The target is holo-[acyl-carrier-protein] synthase from Actinomycetes, an enzyme that attaches a phosphopantetheine arm to acyl carrier protein. Its site is a largely helical surface, bordered by a strand and loops, where hydrophobic side chains lie among mostly acidic neighbours.

Target sequence: MNASLLRVGVDMVNIRELANMLETSETTFLDSCWTEAEQTYCAGSVPRLAARWAAKEAAMKALGHGLGEVDPLDIEVQAVEGEAPTLHLRASAAAYAAEAEINSLALSLTHETDFALAFVVALGAGAISESPAQTAVRLAVTDGFPTREPGSTTTPLVTP

The starting design is a 66-residue minibinder: SRRERFFRLLRKFARVVEENMGDDGLSSEELRRLAERFAAENVEDEKEQRELVAIFVYLFERILRQ

The predicted pose of the binder on its target:
């Protein structure tokens, strides 16, 4: 039984495939899977929408609960100009995070011409009952990381 | 609301996929047929049916490929 849990999720979204899907579904897919705030921020930019979808899927992977269990609208990417984007979980997503004893989530987003990518790290508190190997890993992680430069993984790159 | 209805349908369809997935998974053709049957059974408006089929095939093909 682990005293600390580190969970990760990564997802990649083909921007052209998403653009085609959004056109085919008129407003149904957009309105059902992106919050009003996300739509306002993205302002019709398919790369930005793709990054948000990748973030929702990455978050679901980190939670260990996917489509059909977690409402995509319950995972919101929040962005303020000049700041790193963050994840806000509510309702179904928040419930699963609580069940998994997850205390914090970190998000990094990027996109290129063809693909958007999101990476989510979830960290949780657990019972203190770890093997000697698990103890060694925990100590190495705590002791071995260098001081990070500005622009660490919690400061994602978001381009228009 | 429309958004809550969408998730309710998504939740139902996810169960249909699980119930019909064998050890070998589902082909894209099988997934589309399941989505078409599901939409016809759960949605009256034909345009809405086509939209749901497109969305559900997109979402679950990505998952099944992973």
């Amino acid at each position: 039984m682990n005293a600390s849990l580190l969970r990760v999720g990564v997802d990649m979204v083909n921007i052209r495939e998403l653009a085609n899907m959004l056109e085919t579904s008129e407003t149904t897919f957009l309105d059902s899977c992106w919050t009003e705030a996300e739509q306002t921020y993205c302002a019709g930019s398919v790369p930005r929408l793709a990054a948000r979808w990748a973030a929702k899927e990455a978050a679901m992977k980190a939670l260990g609960h996917g489509l059909g269990e977690v409402d995509p609208l319950d995972i919101e990417v929040q962005a303020v100009e000049g700041e790193a984007p963050t994840l806000h979980l509510r309702a179904s997503a928040a419930a699963y995070a609580a069940e998994a004893e997850i205390n914090s989530l970190a998000l990094s987003l990027t996109h290129e011409t063809d693909f958007a990518l999101a990476f989510v790290v979830a960290l949780g508190a657990g019972a203190i009952s770890e093997s000697p190997a698990q103890t060694a890993v925990r100590l190495a992680v705590t002791d071995g990381f260098p001081t990070r430069e500005p622009g660490s993984t919690t400061t994602p790159l978001v381009t228009p | 609301s429309r958004r809550e209805r969408f998730f309710r349908l998504l939740r139902k369809f996810a169960r249909v996929v699980e119930e019909n997935m064998g050890d070998d998974g589902l082909s894209s053709e099988e997934l589309r047929r399941l989505a078409e049957r599901f939409a016809a059974e759960n949605v009256e408006d034909e345009k809405e049916q086509r939209e749901l089929v497109a969305i559900f095939v997109y979402l679950f093909e990505r998952i099944l490929r992973q």

All structures and binding effects here are model predictions, not experimental findings. Each round makes one replacement in the parent sequence, meaning the best binder so far.

## Round 1: p.Arg11Lys

Carrying p.Arg11Lys, the binder is predicted to bind much like the parent sequence. Both side chains, in helix 1, rest against target Gly68. Either long, positive residue appears to serve, and arginine stays.

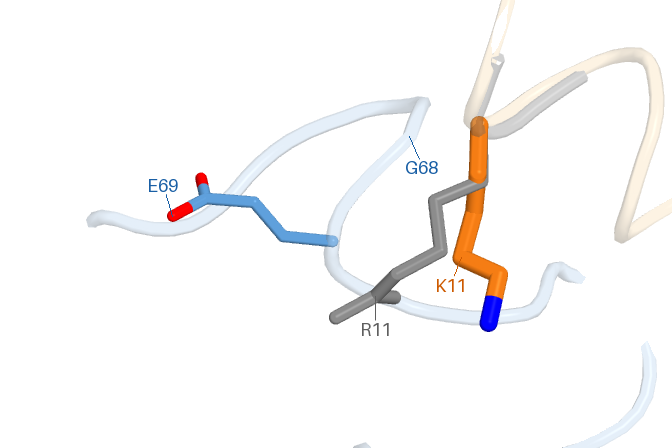
The p.Arg11Lys replacement beside target Gly68 and Glu69, with the old side chain gray, the new one orange and target residues blue. Each close-up shows one of several predicted models, with close polar atoms joined by dashes; the discussion ignores those that don't recur across predictions.

## Round 2: p.Phe60Ile

The p.Phe60Ile variant shows much poorer predicted binding. In helix 3, Phe60 only grazes target Leu67, and isoleucine makes no lasting contact, although binder Gln66 gains contacts with target Glu57 and Lys61. These changes do not explain so large a loss; perhaps the ring supports the binder's own fold. Phenylalanine stays.

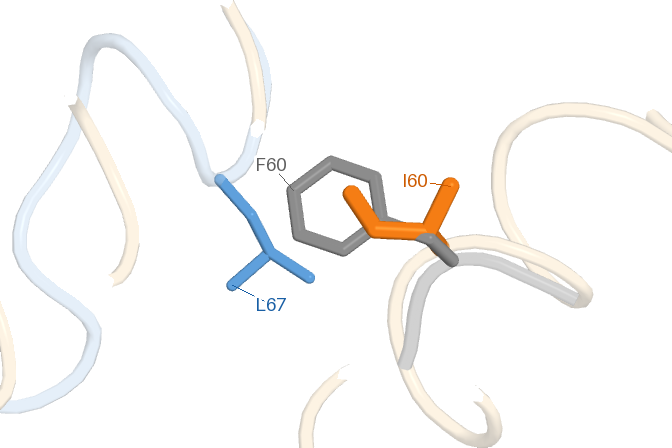
The p.Phe60Ile replacement near target Leu67.

## Round 3: p.Ile55Asn

In this model, p.Ile55Asn appears to leave the binder far worse at binding the target. Ile55, in helix 3, nestles against target Met21, Ser25, Thr28 and Phe29, whereas the variant cannot be placed reliably. Burying a polar amide against methionine and phenylalanine is probably costly. The replacement is dropped.

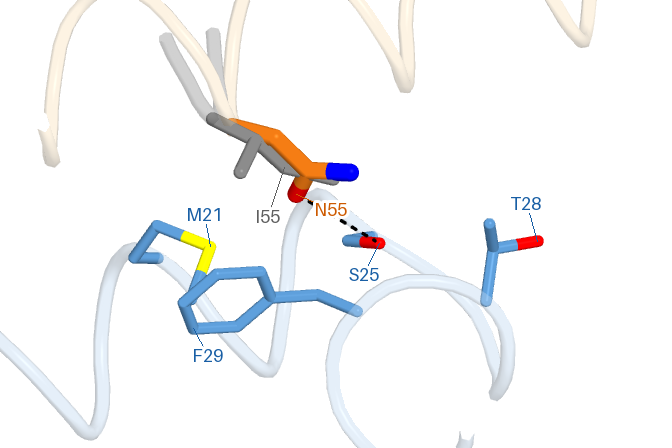
The p.Ile55Asn replacement among target Met21, Ser25, Thr28 and Phe29.

## Round 4: p.Ile55Phe

What p.Ile55Phe does is sharply reduce predicted binding. Again the position of the binder becomes uncertain. Phenylalanine is hydrophobic but bulkier, so the two variants together suggest that this pocket selects for size and shape as well as nonpolar character. Ile55 remains.

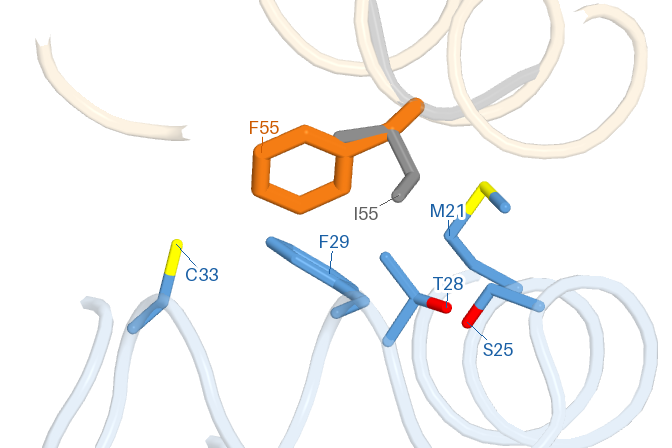
The p.Ile55Phe variant laid onto the earlier design's pose, with target Met21, Ser25, Thr28, Phe29 and Cys33.

## Round 5: p.Arg2Glu

Predicted binding strength for the p.Arg2Glu variant is far lower than for the parent sequence. Arg2, in helix 1, forms a salt bridge with target Asp31, and no trustworthy arrangement emerges with glutamate. Reversing the charge plausibly turns attraction into repulsion. Arginine is retained.

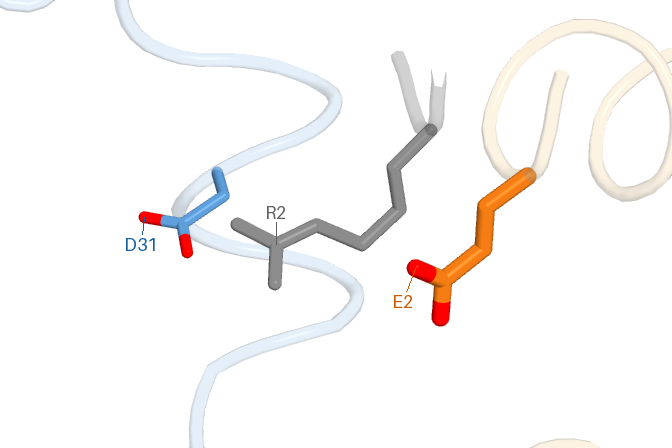
The p.Arg2Glu replacement beside target Asp31.

## Round 6: p.Glu51Ile

Next comes p.Glu51Ile, and this binder is computed to bind more strongly than the parent sequence. Glu51, in helix 3, touches target Ser25 and hydrogen-bonds to Thr28, but sits near the like charge of target Glu26. Isoleucine packs against all three. Removing repulsion and adding nonpolar contact seem to outweigh the lost hydrogen bond. The variant becomes the parent sequence.

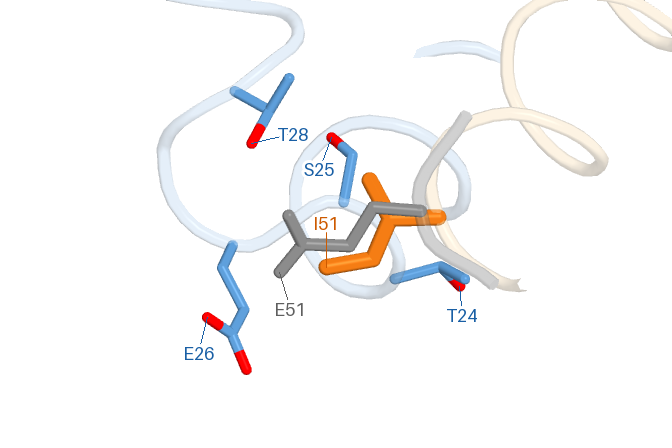
The p.Glu51Ile replacement with target Thr24, Ser25, Glu26 and Thr28.

## Round 7: p.Tyr58Leu

Carrying p.Tyr58Leu, the binder is expected to be much weaker than the parent sequence. Tyr58, in helix 3, covers target Leu18, Met21 and Phe29; with leucine, the model finds no dependable placement. The smaller side chain probably cannot span this patch as a broad ring does. Tyrosine stays.

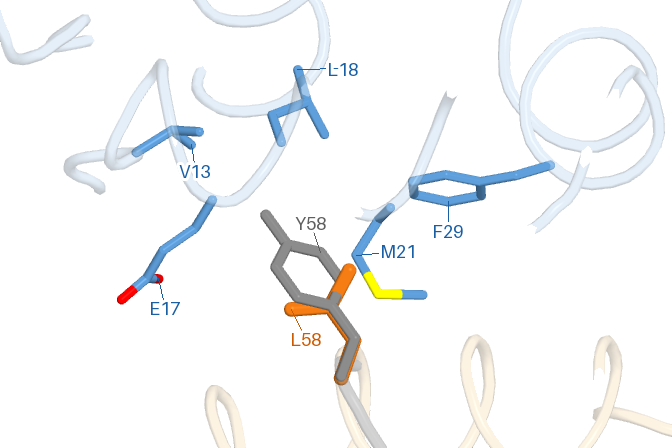
The p.Tyr58Leu replacement with target Val13, Glu17, Leu18, Met21 and Phe29.

## Round 8: p.Leu59Met

The p.Leu59Met variant shows better predicted binding. Both residues, in helix 3, lie against target Phe29, Trp53 and Leu67, so the contacts alone do not explain the gain. Unbranched, flexible methionine may settle more comfortably among them. It joins Ile51 in the parent sequence.

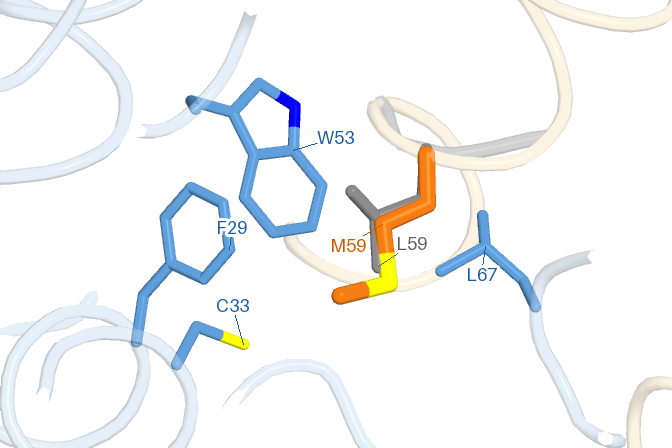
The p.Leu59Met replacement with target Phe29, Cys33, Trp53 and Leu67.

## Round 9: p.Phe7Arg

In this model, p.Phe7Arg leaves the binder no better or worse at binding. Phe7, in helix 1, lies over target Gly68, Val70 and Asp71. Arginine touches Asp71 and forms salt bridges with it and target Asp74. Meanwhile, binder Tyr58 reaches target Trp53, and binder Arg11 leaves target Gly68. Charge pairing seems to offset lost packing, and Phe7 is kept.

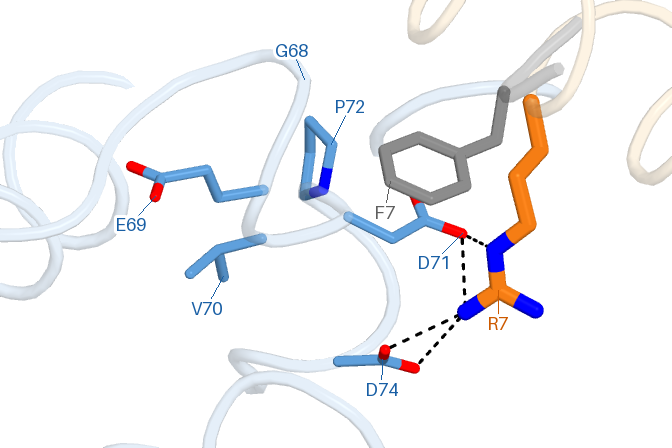
The p.Phe7Arg replacement beside target Gly68 through Pro72 and Asp74.

## Round 10: p.Leu10Arg

What p.Leu10Arg does is reduce predicted binding. Leu10, in helix 1, touches target Leu67. Arginine keeps that contact and hydrogen-bonds to the backbone of target Leu67 and Val70, while binder Tyr58 gains target Trp53. However, binder Phe6 loses target Cys33, and binder Phe7 and Arg11 lose target Gly68. The new bonds may cost the helix its close fit, and leucine stays.

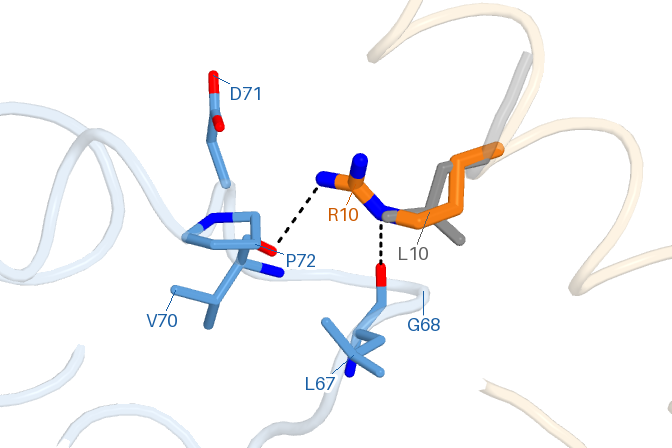
The p.Leu10Arg replacement with target Leu67, Gly68, Val70, Asp71 and Pro72.

## Round 11: p.Gln66Asp

Modelled binding strength for the p.Gln66Asp variant seems level with the parent sequence. The binder's terminal Gln66 hydrogen-bonds to target Lys61, whereas aspartate has no persistent partner. A bond at a mobile chain end probably contributes little. The parent sequence is unchanged.

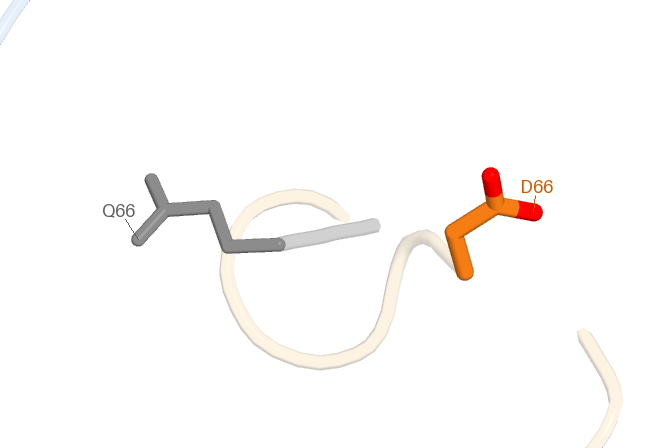
The p.Gln66Asp replacement, with the old binder laid onto the new pose and no target residue close enough to draw.

## Round 12: p.Met59Val

With p.Met59Val, the binder is computed to bind more weakly than the parent sequence. Valine keeps target Phe29 and Leu67 but loses Trp53, suggesting that it is too short. In helix 1, binder Arg3 gains packing on target Asp31, and binder Phe7 trades target Gly68 for Pro72. Methionine remains.

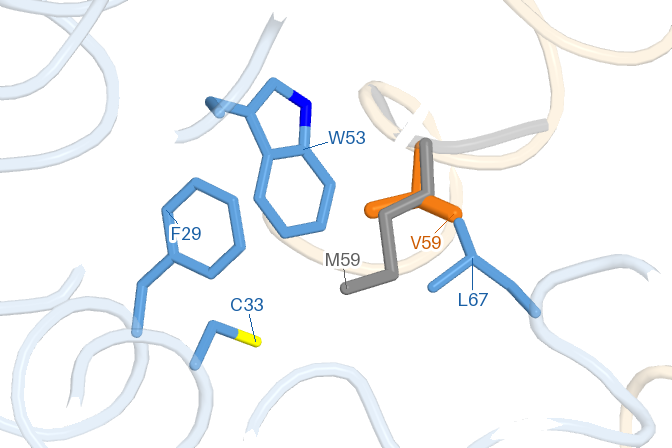
The p.Met59Val replacement with target Phe29, Cys33, Trp53 and Leu67.

## Round 13: p.Phe7Tyr

Carrying p.Phe7Tyr, the binder is probably no different from the parent sequence in predicted affinity. Tyrosine loses target Gly68, still covers Val70 and Asp71, and hydrogen-bonds to the backbone of Glu69 and Asp71. Binder Arg3 and Leu10 gain packing on target Asp31 and Pro72, respectively. As with arginine, extra polar contacts bring no net benefit, so Phe7 stays.

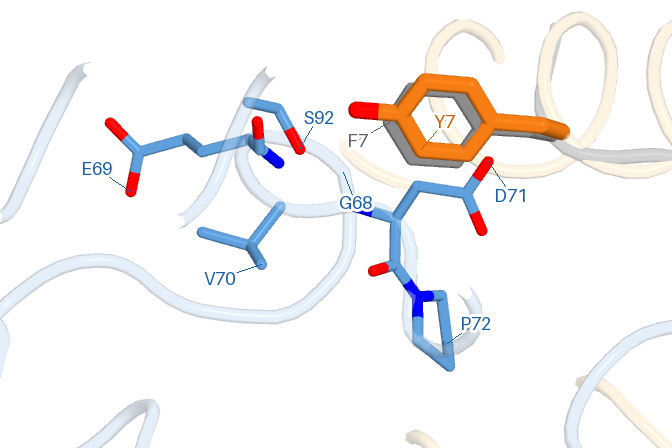
The p.Phe7Tyr replacement beside target Gly68 through Pro72 and Ser92.

## Round 14: p.Met59Phe

The p.Met59Phe variant shows far poorer predicted binding. The ring keeps methionine's partners, target Phe29, Trp53 and Leu67, and adds Cys33. Touching more need not mean fitting better: a rigid ring may crowd the pocket. Methionine is retained, and its advantage over leucine, valine and phenylalanine suggests a preference for reach without bulk.

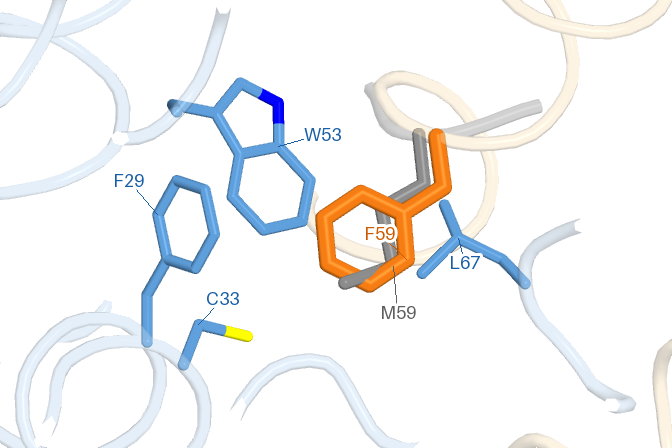
The p.Met59Phe replacement with target Phe29, Cys33, Trp53 and Leu67.

## Round 15: p.Glu30Gln

In this model, p.Glu30Gln appears to leave binding about the same. Position 30 lies in helix 2, and neither side chain holds a contact with the target, which probably explains why removing the charge matters little. Glutamate stays.

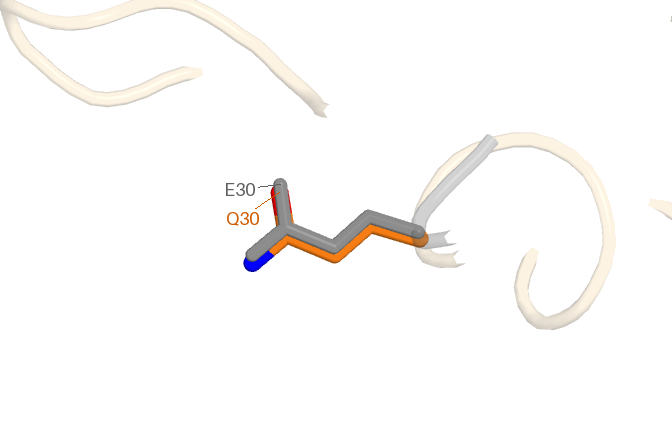
The p.Glu30Gln replacement, with no target residue close enough to draw.

## Round 16: p.Ile63Trp

What p.Ile63Trp does is boost predicted binding. Ile63, in helix 3, touches only target Leu67, while tryptophan also reaches Glu57, Met60, Lys61 and Gly66. Binder Met59 loses target Phe29, but binder Arg3, Tyr58 and Gln66 gain packing on target Asp31, Glu17 and Lys61, respectively. The broad indole probably covers surface left open before, including the nonpolar stems of charged side chains. The replacement is kept.

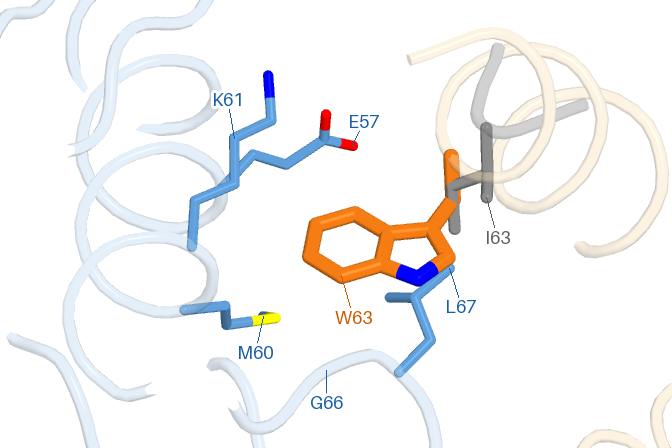
The p.Ile63Trp replacement with target Glu57, Met60, Lys61, Gly66 and Leu67.

## The resulting design

The best design combines p.Glu51Ile, p.Leu59Met and p.Ile63Trp. It is predicted to bind far better than the starting design, with a confidently modelled interface.

Final sequence: SRRERFFRLLRKFARVVEENMGDDGLSSEELRRLAERFAAENVEDEKEQRILVAIFVYMFERWLRQ

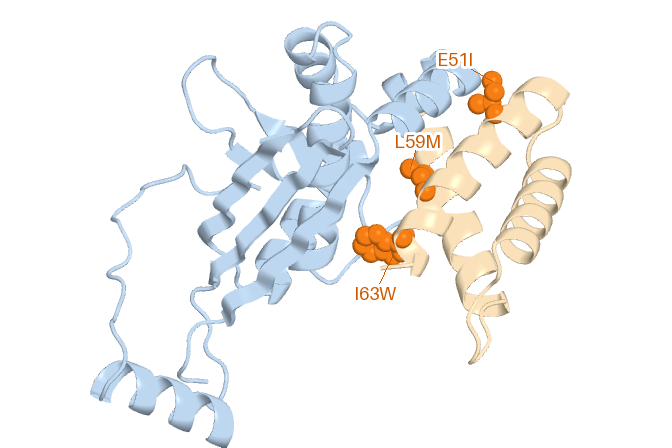
The final complex, with the target pale blue, the binder pale orange and side chains that differ from the start as orange spheres.

## What this target wants

The predictions favor a hydrophobic face on binder helix 3, with each side chain sized to its place: uncharged Ile51 beside target Glu26, compact Ile55 and aromatic Tyr58 against target Met21 and Phe29, flexible Met59 reaching target Trp53, and broad Trp63 over target Met60 and Leu67. Binder Phe60 is worth keeping despite its slight contact. Binder Lys47 pairs with target Glu26, and binder Arg62 with target Asp11 and Glu57, though neither is tested by replacement.

In helix 1, the predictions favor Leu10 over arginine and Arg2 over glutamate, although the Arg2 salt bridge is not seen in the final model. Binder positions 7, 11, 30 and 66 tolerate the replacements tried. The features to avoid are negative charge beside target Glu26 or Asp31, a polar side chain at binder position 55, rings at 55 or 59, and smaller side chains at 58, 59 or 60.